# Substitutions in a minibinder against a CopG family protein

The starting design was a helical minibinder of 68 residues, modelled against a ribbon-helix-helix protein of the CopG family from a Chloroflexota bacterium.

Target sequence: MRYTISHAQHMRSPAQRPRRRTQQNTSCYTSVVARARKAYLPARIGADVLRRLDRHARRLGKPRSNLVERYVEEGLYMDEHPGIVFTEGPAGRRPSLARFRGLDVWQVINTLHANDGELSDAADVLNVPDSEVRAALAYYADHRGEIDEWIRANDEEGERIAEAQRRQKEVARR

Starting design: MEELREEVEKIAERYRDAQNEKVKKFIRLAREVVERGEVSEEFEERSRFFMKHGPRFGLLRLLEILRR

All structures and outcomes here came from computational prediction, and binding was never measured.

On the binder's first helix, R14 and Y15 lay against target N127, and Y15 hydrogen-bonded to the backbone of V125. In the following loop, A18 rested on target D124, the Q19 and N20 backbones bonded to that same residue, and N20 also bonded to N115 and the D121 backbone.

Binder V23, in the second helix, and F50, in the third, covered target V125. Further along the interface, binder F49 met A114, K52 formed a salt bridge with D155, and H53 lay across N110, T111 and A114, with a backbone hydrogen bond to T111. Binder R56, in the next loop, leaned on L103.

## Round 1: K22Y

K22Y scored below the starting design. The lysine, in the second helix, had only grazed target A114 and N115, and the tyrosine variant could not be docked with confidence. A rigid ring may have fitted this edge less easily than a flexible chain.

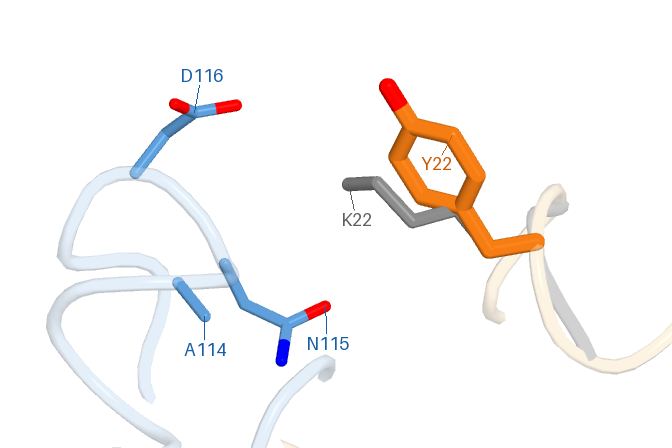
K22Y near target A114, N115 and D116, with the old side chain gray, the new one orange and the target's residues blue. Each close-up shows one of several predicted models, with close polar atoms joined by dashes; the text counts only contacts that most of the models share.

## Round 2: G54K

Predicted affinity was lower with G54K. This loop glycine had sat just within reach of target V125, and the variant had no reliable pose. A long, charged side chain was probably a poor neighbor for the nonpolar valine.

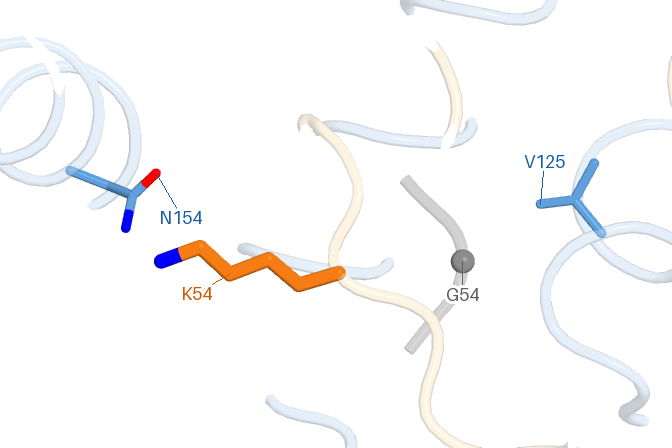
G54K beside target V125 and N154.

## Round 3: N20L

The N20L variant was predicted to bind more weakly, and its placement was uncertain. Leucine is close to asparagine in size but lacks its amide, so the likely cost was side-chain hydrogen bonding among target N115, D121 and D124.

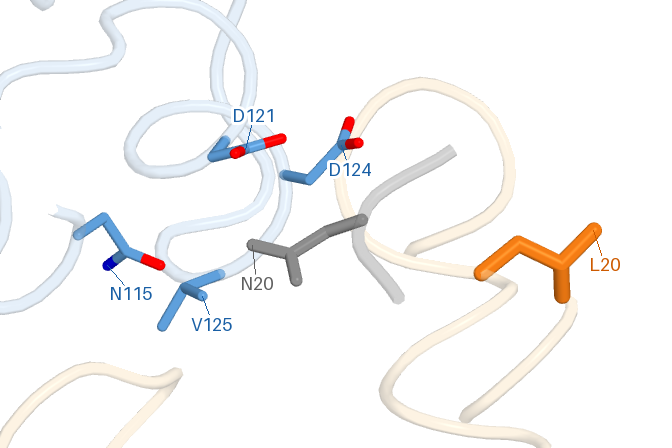
N20L among target N115, D121, D124 and V125.

## Round 4: A18Y, F50M and G54A

Together, A18Y, F50M and G54A scored below the start. They added a ring beside target D124 and, next to V125, replaced a ring with a flexible chain and added a methyl group. No dependable complex emerged, and the separate effects were unresolved.

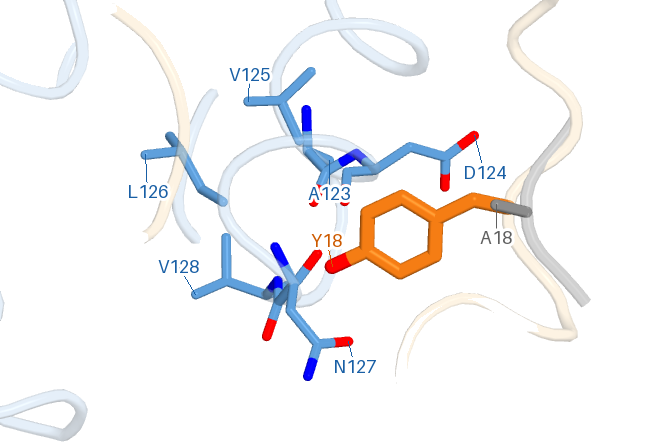
A18Y beside the target stretch from A123 to V128.

## Round 5: A18Q, K22L and K52E

Combining A18Q, K22L and K52E lowered predicted affinity and left the pose in doubt. K52E put a negative charge where the lysine had paired with target D155. Repulsion was plausible, but so was a cost from the longer side chain by D124 or the nonpolar one by N115.

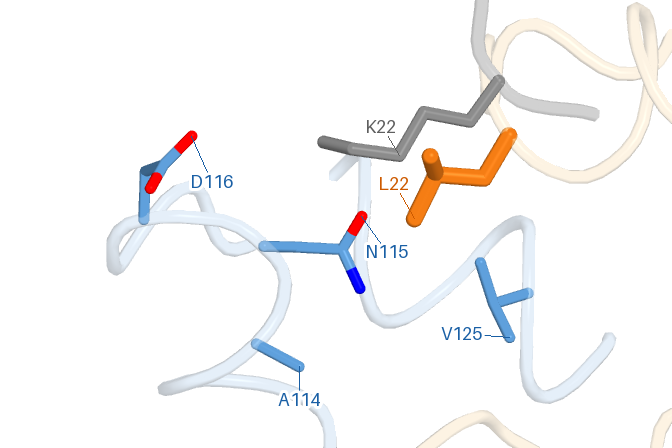
K22L near target A114, N115, D116 and V125.

## Round 6: H53F

H53F scored about level with the start and was not kept. Phenylalanine still lay on target T111, but lost the histidine's contacts with N110 and A114 and its backbone hydrogen bond. The site apparently tolerated a nonpolar ring without benefiting from it.

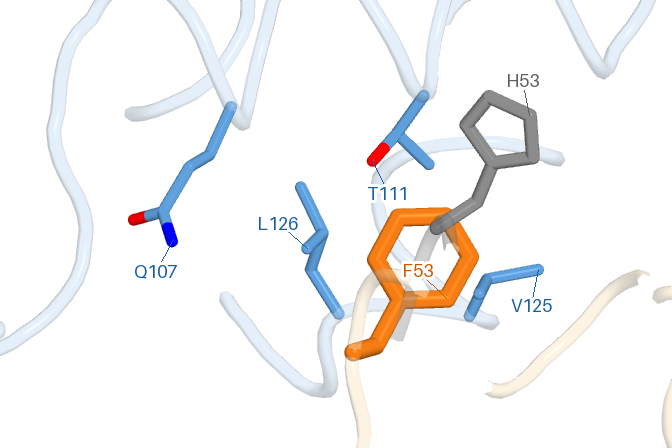
H53F with target Q107, T111, V125 and L126.

## Round 7: N20Q, F49S and F50M

With N20Q, F49S and F50M, the binder was predicted to bind more weakly. Glutamine kept the amide facing target N115 but lengthened its reach, while the other substitutions removed the rings on A114 and V125. Either effect could have mattered, and no trustworthy pose was available to distinguish them.

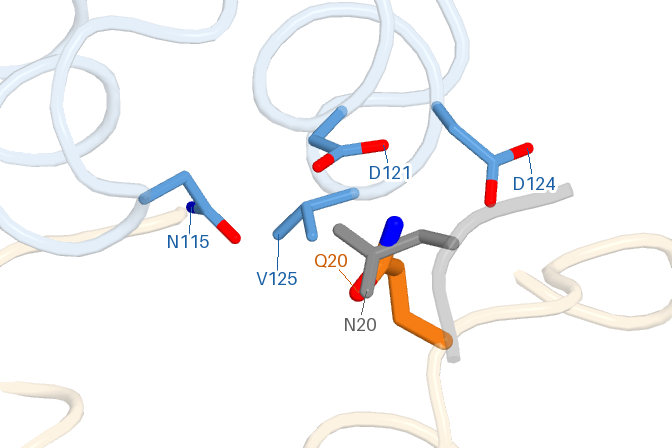
N20Q among target N115, D121, D124 and V125.

## Round 8: Y15F, Q19F and P55N

The set Y15F, Q19F and P55N scored below the start, with no settled binding position. It removed a hydroxyl that could bond to the target V125 backbone, put a nonpolar ring near D124, and freed the loop beside L126 from proline's constraint. None could be singled out as the cause.

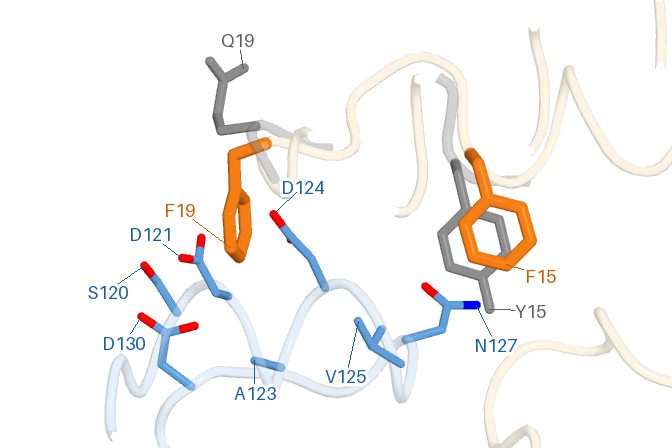
Q19F and Y15F near target D121, D124, V125 and N127.

## Round 9: A18I, H53Y and R56K

Predicted affinity fell with A18I, H53Y and R56K. A branched side chain replaced alanine at target D124, a larger ring replaced histidine at T111, and lysine replaced the broader arginine at L103. The complex was too uncertain to show which mattered.

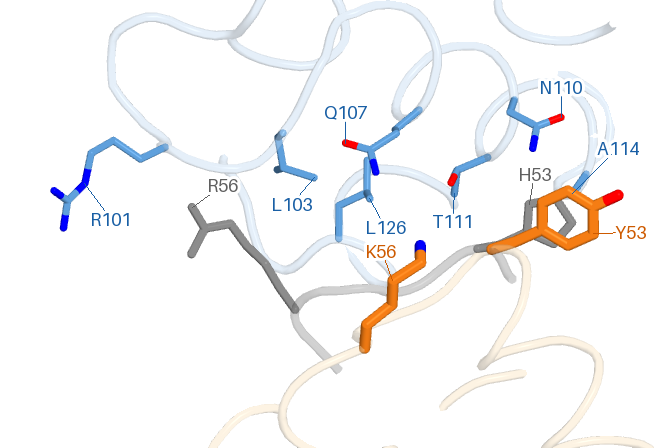
H53Y and R56K near target L103, N110, T111 and A114.

## Round 10: A18S, K52R and P55K

A18S, K52R and P55K jointly gave weaker predicted binding and an unreliable pose. Serine added a hydroxyl by target D124, arginine preserved the positive charge opposite D155, and lysine replaced the rigid proline by L126. Their individual contributions remained unknown.

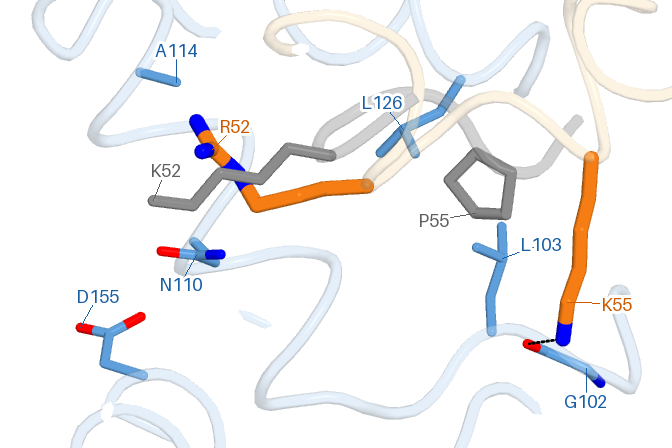
K52R and P55K near target L103, L126 and D155.

## Round 11: N20K

N20K scored below the start and could not be placed confidently. Although a positive charge might seem suited to target D121 and D124, this result and those with leucine and glutamine suggested that the site needed asparagine's short amide.

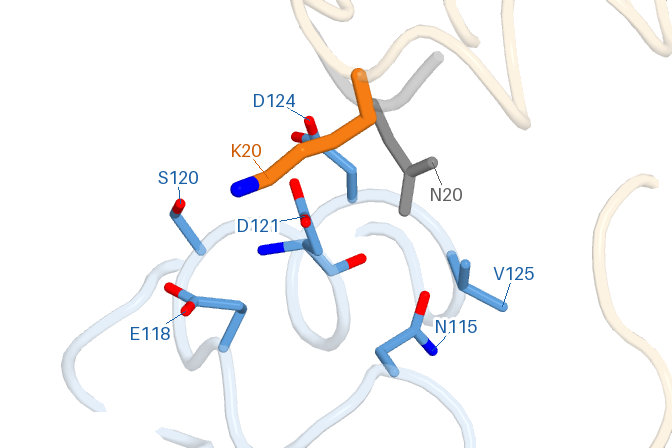
N20K near target N115, E118, D121 and D124.

## Round 12: R46D

The R46D variant was predicted to bind far more tightly and became the best design so far. Neither residue at this third-helix position made lasting contact with the target. Elsewhere, binder P55 settled on target L103 and R56 gained a hydrogen bond to the N127 backbone, while Y15 lost its bond to V125. The charge reversal may have acted through the binder's own structure or its overall electrostatics, but the contacts did not establish a mechanism.

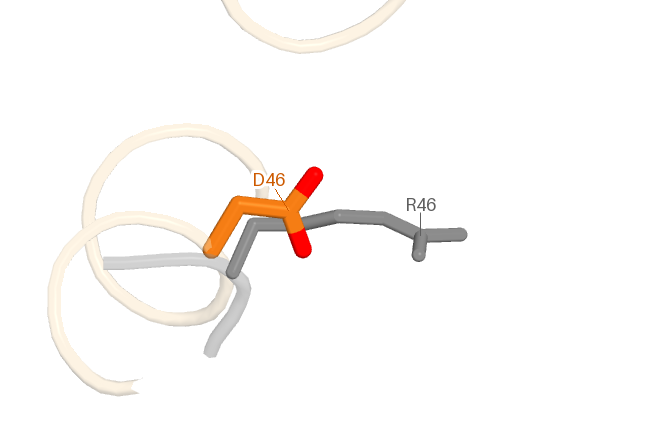
R46D, with no target residue close enough to be drawn.

## Round 13: K22R

Adding K22R to the R46D design made predicted affinity much lower. In that design K22 hydrogen-bonded to target N115, whereas arginine found no stable partner. Binder Y15 regained its bond to V125, but P55 left L103, and R56 left both F100 and L103. As with tyrosine, a bulkier end group seemed to suit the site poorly, even with the charge preserved.

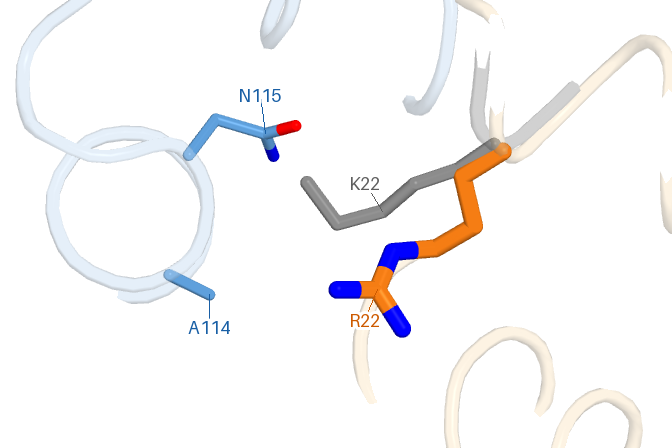
K22R beside target A114 and N115.

## Round 14: R14N, H53Y and G54A

R14N, H53Y and G54A together scored above the R46D design and were carried forward. Binder N14 only brushed target N127, as the arginine had. Y53 kept the histidine's contacts with N110, T111 and A114 and bonded to T111 through its backbone. A54 pressed against V125, which glycine had scarcely reached. Binder F50 lost contact with that valine, and Y15 recovered its bond to the V125 backbone.

A methyl group may have filled a space unsuited to lysine, but no substitution was isolated. H53Y and G54A had each appeared in a lower-scoring combination, so their value may have depended on the accompanying changes.

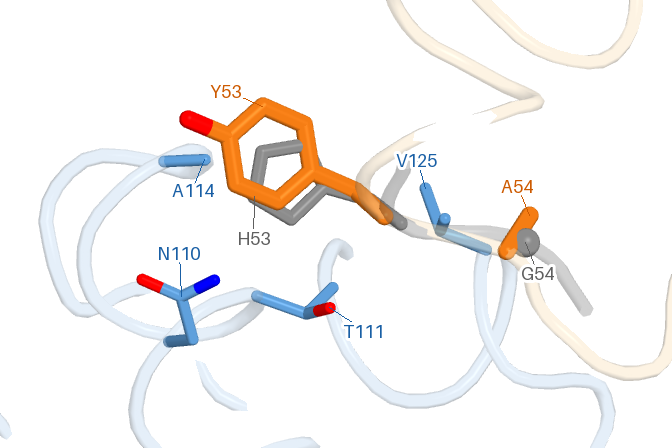
H53Y and G54A against target N110, T111, A114 and V125.

## Round 15: A30L

A30L scored far below the best design so far and yielded no credible pose. This second-helix alanine had no persistent target contact, so the interface offered no explanation. Leucine may have crowded the binder's own helices.

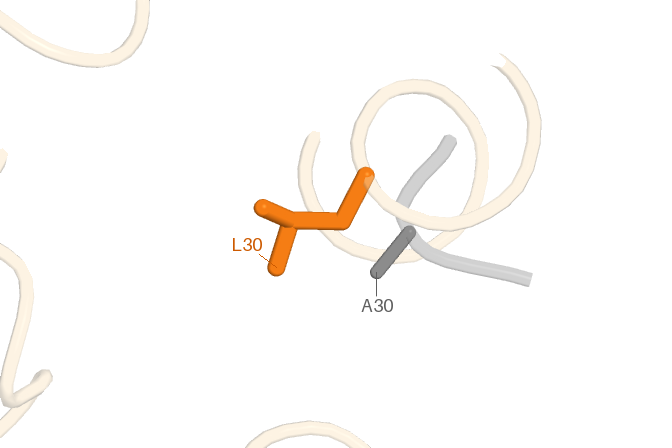
A30L, with no target residue within drawing range.

## Round 16: N14R, V33A and Y53N

Predicted binding was much weaker with N14R, V33A and Y53N, and the docking was uncertain. These restored arginine near target N127, shortened a second-helix side chain outside the interface, and removed the ring lying across N110, T111 and A114. Losing the ring was a plausible cause, though it was not tested alone.

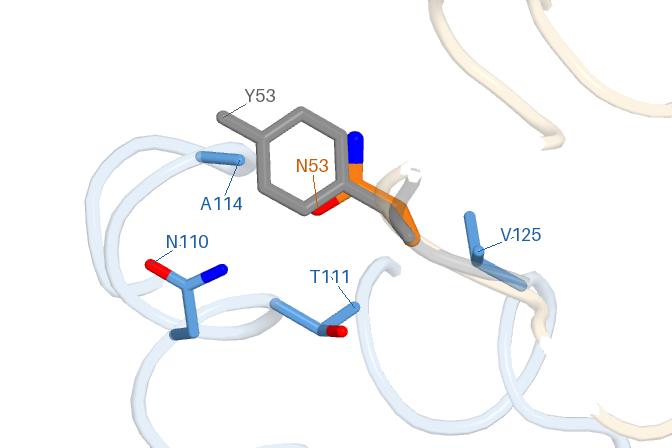
Y53N near target N110, T111, A114 and V125.

## Round 17: M51Q

With M51Q, predicted affinity was far lower than for the best design so far, and no convincing complex formed. The third-helix methionine had made no steady contact with the target. A polar amide in its place may have disturbed the binder's internal packing.

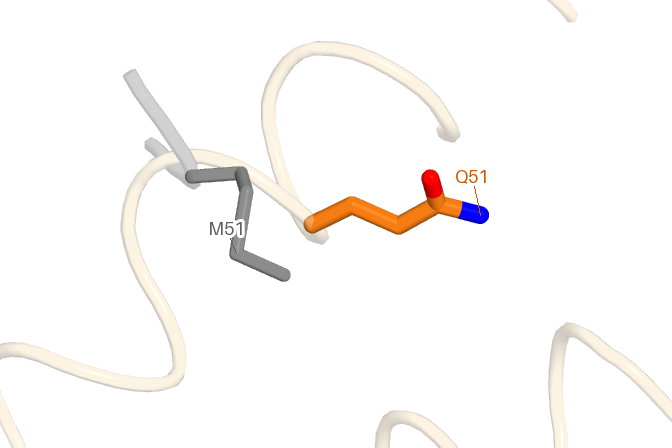
M51Q, with no target residue near enough to appear.

## The final design

The best design overall, from round 14, carried R14N, R46D, H53Y and G54A. It scored far above the start and had a confidently predicted interface.

Final design: MEELREEVEKIAENYRDAQNEKVKKFIRLAREVVERGEVSEEFEEDSRFFMKYAPRFGLLRLLEILRR

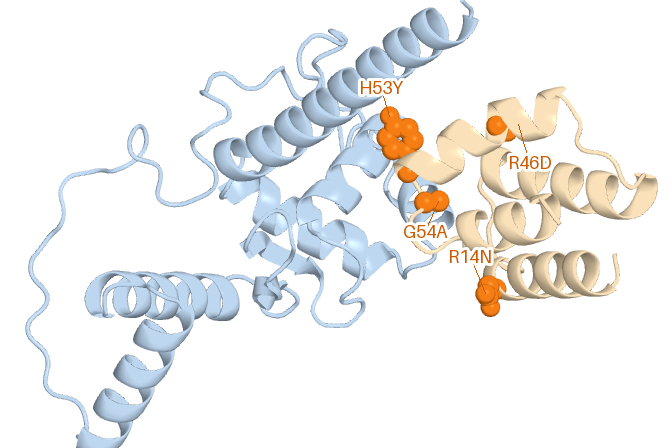
The final complex, with the target pale blue, the binder pale orange and the side chains that differ from the start as orange spheres.

## What the predictions favored

The predictions favored a polar loop against target N115, D121 and D124, centered on binder N20 and supported by A18 and the Q19 backbone. Binder K22 was preferred beside N115, and Y15 linked the V125 backbone with N127.

Nonpolar binder residues V23, F49 and A54 surrounded target V125, while a ring at position 53, tyrosine in the final design, covered N110, T111 and A114. Binder P55 and R56 met L103, and the arginine also reached F100, V128 and the backbones of L126 and N127. Away from the interface, aspartate was strongly favored over arginine at binder position 46.

The changes to avoid, on these predictions, were replacing binder N20, putting tyrosine or arginine at 22, and putting lysine at 54. Leucine at 30 and glutamine at 51 were also heavily disfavored, although neither position held the target directly.